# An antibody Fv against ferrous iron transport protein A

An arginine projecting from a β-strand marks this site on ferrous iron transport protein A from the Terrabacteria group. Around it lie a glycine-flanked turn and a helical surface with both hydrophobic and charged side chains. No experimental affinity data support the outcomes below, which, like the structures, are predictions.

Target sequence: MILPIANTERDYVILEVAGTDKLRQYLASLGIIKGKSLRIMSQGKTGTIILVNETRLALNYDIAKLITIA

Starting Fv: VH: EVQLQQSGVELVRAGSSVKMSCKASGYTFELFDINWVKQRPGQGLEWIGYNDPLFDNIAYNEKFKGKTTLTVDKSSSTAYMQLRSLTSEDSAVYFCARANEPVTPANSGYWGQGTTLTVSS VL: DIQMTQIPSSLSASLGDRVSISCRASQDIDEYLNWYQQKPDGTIKLLIYFASDLHSGVPSRFSGSGSGTDYSLTISNLEQEDIATYFCQQGYDYPLTFGGGTKLEIK

The predicted pose of the binder on its target:
């Protein structure tokens, strides 16, 4: 499922990250890459807050929808 | 180092238009949203809108939707704000601000120095 | 629009003091709450995002807390450089909105 529709307060594994090479490289530098885990902290109208590599990150909807999780 | 360099002080007549710039450096311009914020003397901060260079999306606060036009030039890593039909209520300092790392318009991690606009009658 | 009520509007304190600034939202903003510092020269910096996370390079004497509608910024061991106006801002829903600001002076 894509990140923006997933339940909060749950851990997920990243299955795929879409987008341009520049965007994927940036997200990978933050720990958002296939095989890594994340926790969804909040789903706001401006975007999704996740916890990855012990750091909270906010992703706008257009970026969050590029991340497939299980 | 992330830097946002804004254009200089503007003194303009009521009824005219002005276009101010925000030149970004130290990061990949297209990956981050640019917010614009107004501060009138002795008043707080007011969000104008944002431009998303990655997806070419623009959002405006409804209060500014007929007043302002937000654009970007990706080739020069520069964001622009145009204000039209200027009145004394438009006299303010205008800031551009880049979304924080992590990427989101919800907060503004890096701010330009501001552009002071004075509208004379 | 989400209204942000910030208290107090001004504050006078001594070097080394501990002060707190309150910010209340008109609805639950689920920790989408940011704090900014505006120095007397007009420059603005992000201090805290997500209610409690320090932005890069911010001294640990700044801390944020809160949830739901009620949030606070605490500055411990006040220093001269902390003379500024502090703003909260919600990032939960558009339009993004700011509190009215708290002007901090050192006496």
């Amino acid at each position: 499922m894509i990140l923006p529709i997933a339940n909060t307060e749950r851990d997920y594994v990243i299955l795929e990250v879409a987008g341009t090479d520049k965007l994927r490289q940036y997200l990978a530098s933050l720990g958002i890459i296939k095989g890594k885990s994340l926790r969804i902290m909040s789903q706001g109208k401006t975007g999704t807050i996740i916890l990855v590599n012990e750091t909270r990150l906010a992703l706008n909807y257009d970026i969050a929808k590029l991340i497939t999780i299980a | 180092e992330v830097q946002l360099q804004q254009s200089g002080v503007e003194l303009v007549r009521a009824g005219s238009s002005v276009k101010m710039s925000c030149k970004a450096s130290g990061y990949t311009f297209e990956l981050f949203d640019i917010n614009w914020v107004k501060q009138r003397p002795g008043q707080g901060l007011e969000w104008i809108g944002y431009n998303d260079p990655l997806f070419d999306n623009i959002a405006y606060n409804e209060k500014f939707k007929g007043k302002t036009t937000l654009t970007v030039d990706k080739s020069s890593s520069t964001a622009y704000m145009q204000l039209r039909s200027l009145t004394s209520e438009d006299s303010a300092v205008y800031f551009c601000a880049r979304a924080n790392e992590p990427v989101t318009p919800a907060n503004s991690g890096y701010w330009g120095q501001g552009t002071t606009l004075t509208v004379s009658s | 629009d989400i209204q942000m009520t910030q208290i107090p509007s001004s504050l006078s304190a001594s070097l080394g003091d501990r002060v707190s600034i309150s910010c209340r939202a008109s609805q639950d903003i689920d920790e989408y709450l940011n704090w900014y510092q505006q120095k007397p020269d007009g420059t603005i910096k992000l201090l805290i995002y997500f209610a409690s996370d320090l932005h890069s390079g911010v001294p640990s004497r700044f801390s944020g807390s809160g949830s739901g509608t009620d949030y606070s910024l605490t500055i411990s061991n006040l220093e001269q450089e902390d003379i500024a106006t502090y703003f909260c801002q919600q990032g939960y829903d558009y339009p993004l909105t700011f509190g009215g600001g708290t002007k901090l002076e050192i006496k």

Binder residues are labelled VH or VL and numbered sequentially along each chain, not by an antibody scheme; unlabelled residues belong to the target. Each variant was made from, and compared with, the parent sequence, the best design up to that point. Edits were carried forward only where stated.

## CDR-H3 and the strand around Arg56

The first variant combined VH P105T with VL D53E. The proline had grazed Asn60, and the aspartate had formed a salt bridge with Arg56. Predicted affinity was essentially unchanged. The threonine only brushed Thr46 and Asn60, while the longer glutamate kept the bridge. A hydrogen bond from VH Asp33 to Asn60 appeared, perhaps offsetting those that VL Phe50 and VL Ser52 lost with Arg56.

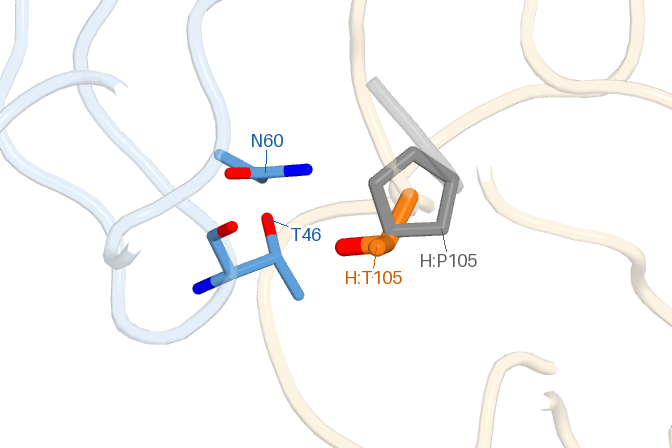
VH P105T beside Thr46 and Asn60, with the old side chain gray, the new one orange and target residues blue. Throughout, dashed lines are the polar contacts of just the one model drawn; the discussion ignores those that don't recur across predictions.

VH E101R/V103T/T104D altered a glutamate that skimmed Tyr26, a valine packed against Tyr26 and Ile63, and a threonine resting on Ala58. No appreciable change in affinity was expected. The arginine reached Leu57, the aspartate stayed on Ala58, and VH Thr103 kept Ile63 while hydrogen-bonding to Asn60 through its backbone. VH Pro102 moved from Leu57 to Tyr26, so the loop seemed largely to trade contacts.

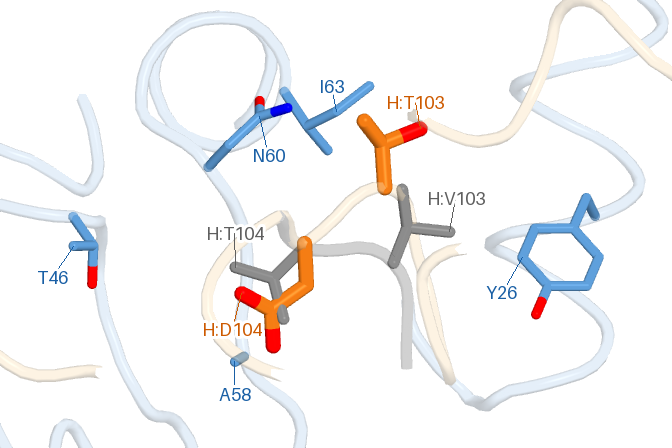
VH V103T/T104D with Tyr26, Thr46, Ala58, Asn60 and Ile63.

## The Leu23 helix and the Gly44–Gly47 turn

VH L31P replaced a CDR-H1 leucine lying against Leu23 and Tyr26. This edit was expected to reduce affinity. The complex could not be modelled reliably, leaving the cause uncertain, but proline restricts the backbone and may have distorted the loop.

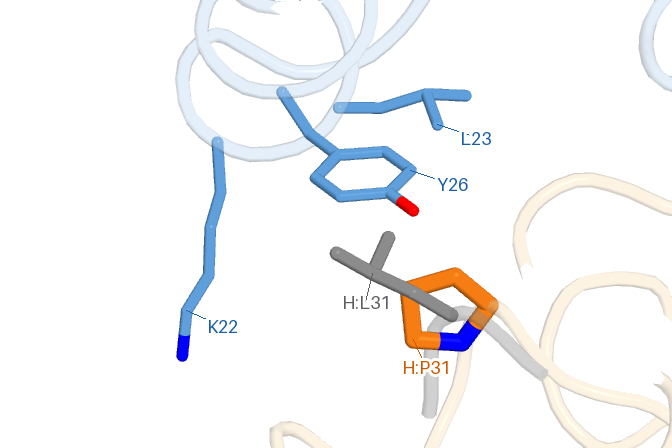
VH L31P near Lys22, Leu23 and Tyr26.

In CDR-L3, VL Y94N exchanged a tyrosine packed on Thr46 for a small amide. The result was a predicted loss. No dependable binding geometry emerged; asparagine may simply have been too short to cover the turn as the ring had.

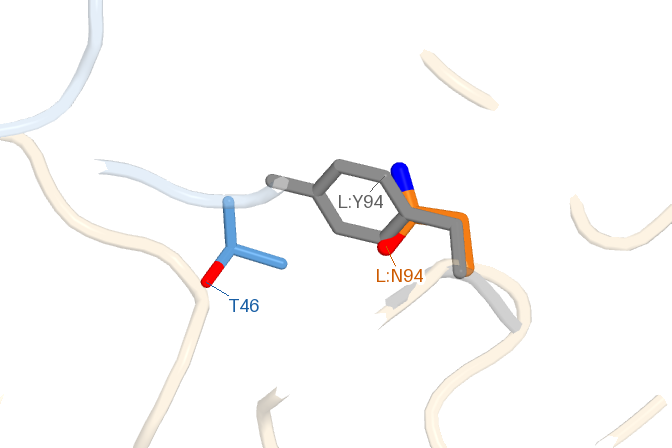
VL Y94N next to Thr46.

VL Y32E/F50Y changed two aromatics. The tyrosine had packed on Ser42, Gly44 and Ile49 and hydrogen-bonded to the backbone of Gly44 and Gly47. The phenylalanine had covered Ile49, Arg56, Leu57 and Ala58, with a backbone hydrogen bond to Arg56. Together the edits were expected to reduce affinity, and the Fv's placement became uncertain. Either a carboxylate or an added hydroxyl could have been costly near the nonpolar Ile49.

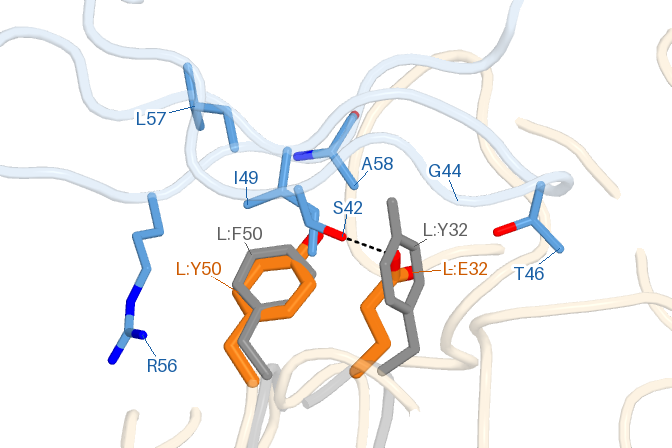
VL Y32E/F50Y with Ser42, Gly44, Thr46, Ile49, Arg56, Leu57 and Ala58.

VL D30L removed an aspartate hydrogen-bonded to Ser42. Predicted affinity held steady. The leucine made only glancing contact with Ser42 and Gln43, suggesting that the hydrogen bond had contributed little, as is common where water competes.

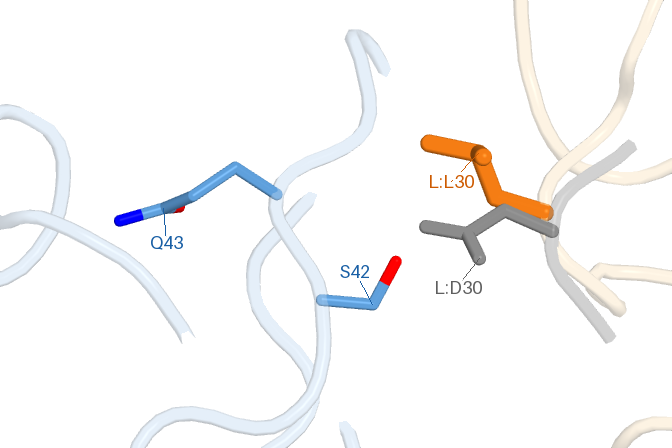
VL D30L beside Ser42 and Gln43.

VL Y32I/Y49F edited the tyrosine lying along the turn and a framework tyrosine at the fringe of Arg56. The pair was predicted to be about neutral. VL Phe49 remained peripheral, while the isoleucine retained only Ile49, and VL Tyr92 lost its backbone bond to Thr46. Hydrophobic cover of Ile49 may thus have mattered more than the tyrosine's hydrogen bonds.

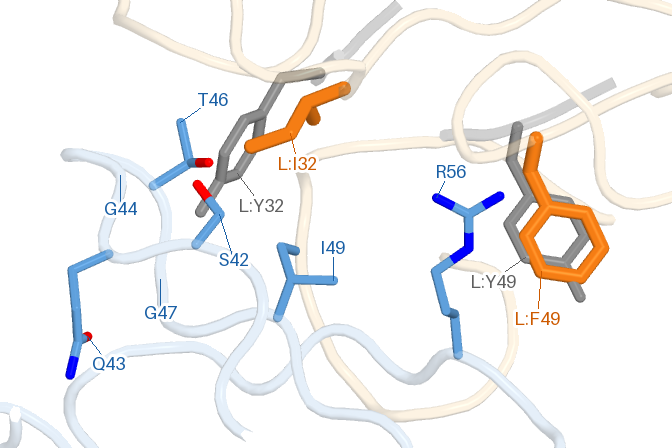
VL Y32I/Y49F with Ser42, Gln43, Gly44, Thr46, Gly47, Ile49 and Arg56.

## Asn60 and Asp62

VH P105N returned to the proline at the edge of Asn60. Neither a gain nor a loss was predicted. Like threonine before it, asparagine merely skimmed Thr46 and Asn60, probably too lightly for side-chain identity to matter.

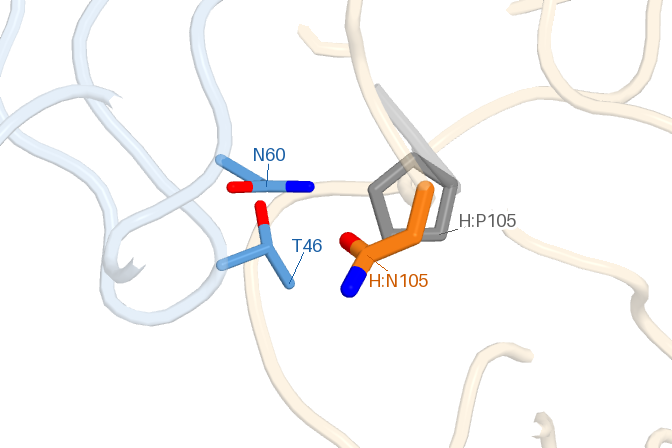
VH P105N near Thr46 and Asn60.

In CDR-H2, VH N57K replaced an asparagine that hydrogen-bonded to Asp62. The edit was expected to enhance affinity and entered the parent sequence. The lysine formed a salt bridge with Asp62. Charge pairing was the likely benefit, especially as VH Asp52 placed another negative charge close to that carboxylate.

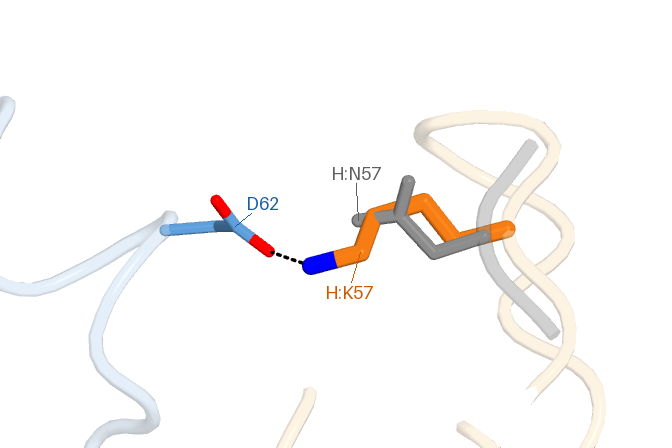
VH N57K facing Asp62.

## CDR-L3 and the surfaces on either side

VL D53E/Y92P altered the aspartate paired with Arg56 and a tyrosine that packed on Gly44 and made backbone-to-backbone hydrogen bonds with Lys45 and Thr46. A large predicted loss followed, with no trustworthy model of the complex. Since VL D53E had been tolerated earlier, the proline was the likelier cause: it lacks both the aromatic ring and a backbone NH, and could have bent the loop away from the turn.

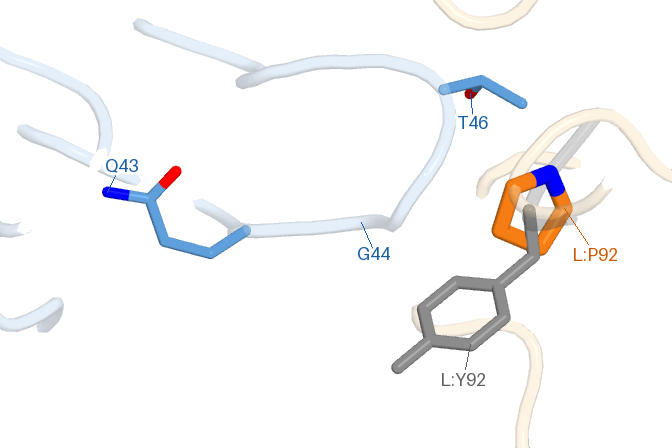
VL Y92P, laid onto the parent's pose, with Gln43, Gly44 and Thr46.

VH L31M/L54E was combined with VL Y94K. Both leucines had packed on Leu23, VH Leu31 also on Tyr26, and the tyrosine on Thr46. This variant was expected to reduce affinity. The methionine lay on Lys22 and Leu23, the glutamate hardly reached Thr20 and Leu23, and the lysine found no lasting partner. Thinner packing on the helix or the turn could have been responsible, the latter echoing VL Y94N.

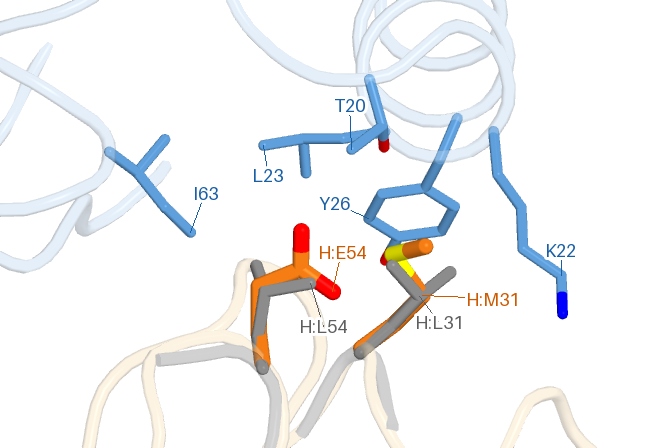
VH L31M/L54E with Thr20, Lys22, Leu23, Tyr26 and Ile63.

## Ile49, Ala58 and their neighbors

VH V103T was paired with VL Y32W. In the current parent, the valine packed on Ile63 and shared a backbone hydrogen bond with Asn60, while the tyrosine still spanned Ser42, Gly44, Gly47 and Ile49. The outcome was a large predicted gain, and both edits joined the parent sequence.

The threonine reproduced the valine's contacts. The tryptophan hydrogen-bonded to Ser42 and spread over Ser42, Gly44, Gly47, Thr48, Ile49 and Ala58, although the tyrosine's bonds to the turn and a salt bridge from VL Asp93 to Lys45 disappeared. Glycines leave room for a broad ring to lie close to the backbone, making the indole a plausible source of the gain, though it was never tested alone.

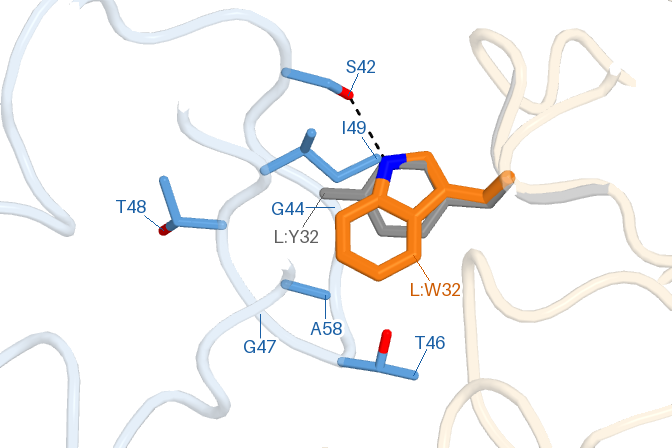
VL Y32W with Ser42, Gly44, Thr46, Gly47, Thr48, Ile49 and Ala58.

VH T104D/P105V changed the threonine on Ala58 and the proline bordering Asn60. Affinity was expected to stay about level. Both replacements made much the same contacts, consistent with the earlier tolerance here. Packing of VH Leu31 on Leu23 and VH Pro102 on Leu30 lapsed without evident cost.

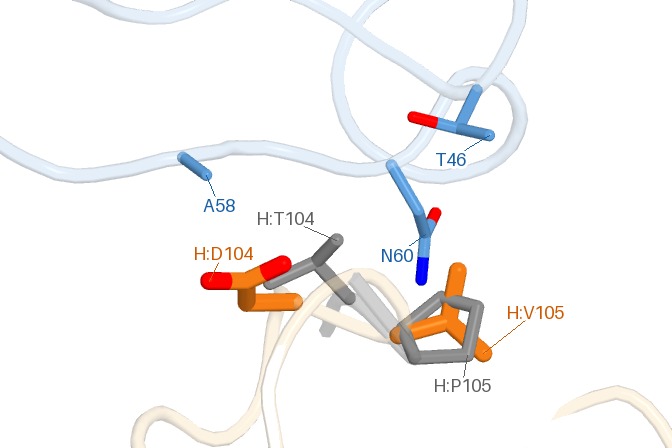
VH T104D/P105V near Thr46, Ala58 and Asn60.

VH E101D and VL F50R replaced a glutamate just touching Leu57 and the phenylalanine stretched from Ile49 to Ala58. The combination was expected to reduce affinity sharply. The aspartate remained marginal. The arginine kept Ile49 and hydrogen-bonded with Arg56, but gave up Leu57 and Ala58 and brought a positive charge close to that of Arg56. Repulsion and lost nonpolar cover probably outweighed the hydrogen bonding.

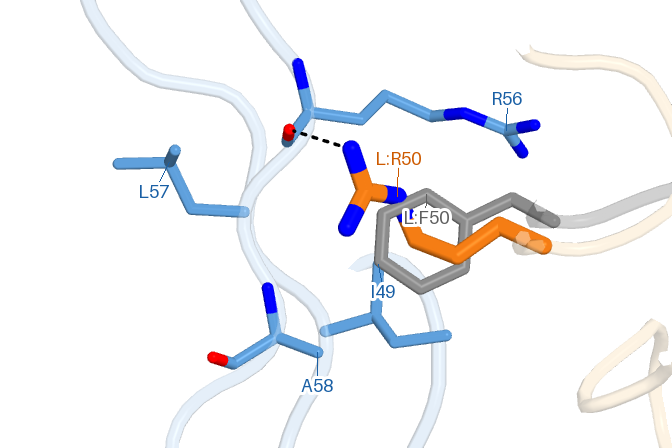
VL F50R with Ile49, Arg56, Leu57 and Ala58.

## The turn and the helical surface

VH P102L accompanied VL Y92P/D93N. The proline had packed on Leu30 and the aspartate on Lys45; the tyrosine had lain on Gly44 and Lys45, bonding through its backbone to Lys45 and Thr46. The predicted loss was large. VL Pro92 kept only the bond to Lys45, the leucine and asparagine made faint contacts, and VL Trp32 lost Ala58. Proline at VL 92 again fell under suspicion, although the other edits could have contributed.

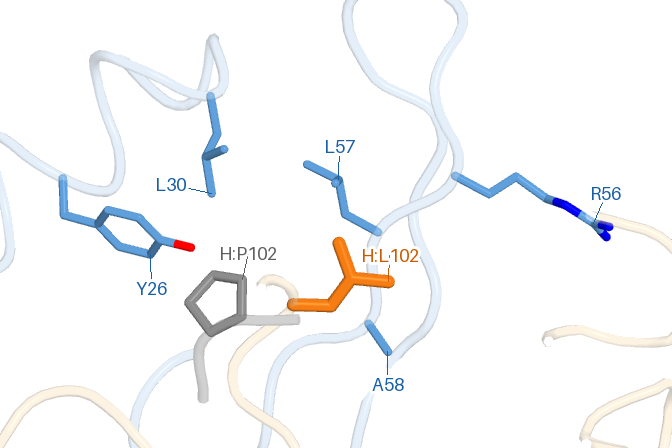
VH P102L with Tyr26, Leu30, Arg56, Leu57 and Ala58.

VH L31D/D52N/N107I replaced the leucine on Leu23 and Tyr26, the aspartate near Asp62, and an asparagine with no persistent target contact. These edits were expected to enhance affinity, and all were carried forward. VH Asp31 formed a salt bridge with Lys22, while neither VH Asn52 nor VH Ile107 engaged the target steadily. CDR-H3 gained packing on Leu57, Leu59 and Asn60, though some was lost elsewhere. The new charge pair and relief of repulsion at Asp62 could each have helped, but their contributions were not separated.

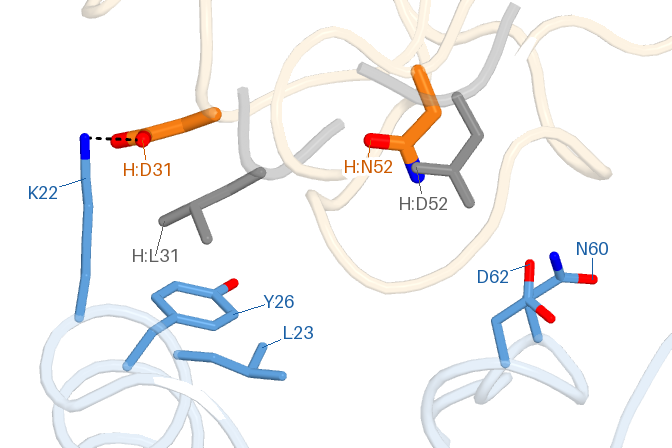
VH L31D/D52N with Lys22, Leu23, Tyr26, Asn60 and Asp62.

## What the site favored

The best design carried VH L31D/D52N/N57K/V103T/N107I and VL Y32W. Its interface was modelled with confidence, and it represented a large predicted gain over the starting Fv.

Best design: VH: EVQLQQSGVELVRAGSSVKMSCKASGYTFEDFDINWVKQRPGQGLEWIGYNNPLFDKIAYNEKFKGKTTLTVDKSSSTAYMQLRSLTSEDSAVYFCARANEPTTPAISGYWGQGTTLTVSS VL: DIQMTQIPSSLSASLGDRVSISCRASQDIDEWLNWYQQKPDGTIKLLIYFASDLHSGVPSRFSGSGSGTDYSLTISNLEQEDIATYFCQQGYDYPLTFGGGTKLEIK

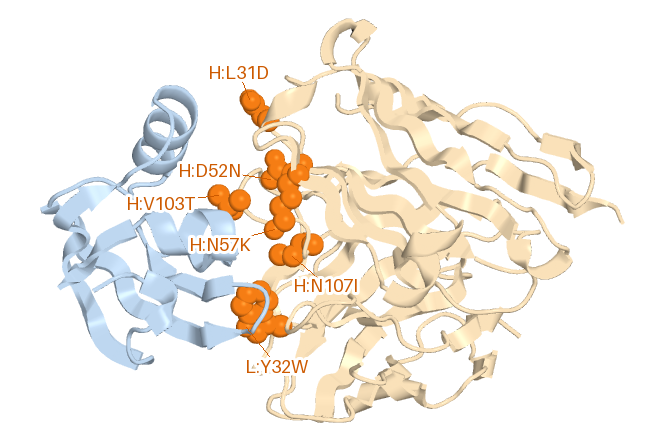
The final complex, with the target pale blue, the binder pale orange and side chains differing from the start as orange spheres.

The predictions favored an aromatic surface against the turn and strands: tryptophan at VL 32 over Gly44, Gly47 and Ile49, phenylalanine at VL 50 across Ile49 and Arg56 to Ala58, and tyrosines at VL 92 and VL 94 along the turn. On the helical side, the best model placed VH Phe55 on Leu23 and Ile63, and a compact threonine at VH 103 against Tyr26, Leu59 and Ile63, its backbone paired with Asn60.

Around this core, the predictions favored complementary charge. Lysine at VH 57 facing Asp62 was the only gain traced to a single edit. The best design also had a neutral VH 52, acids at VH 30 and VH 31 for Lys22, and acids at VL 31 and VL 53 for Arg56. VH 104, VH 105 and VL 30 tolerated the replacements tried.

The predictions argued against proline at VH 31 and asparagine at VL 94. On evidence from combined edits, they also disfavored proline at VL 92, lysine at VL 94, glutamate at VL 32 together with tyrosine at VL 50, and arginine at VL 50 beside Arg56.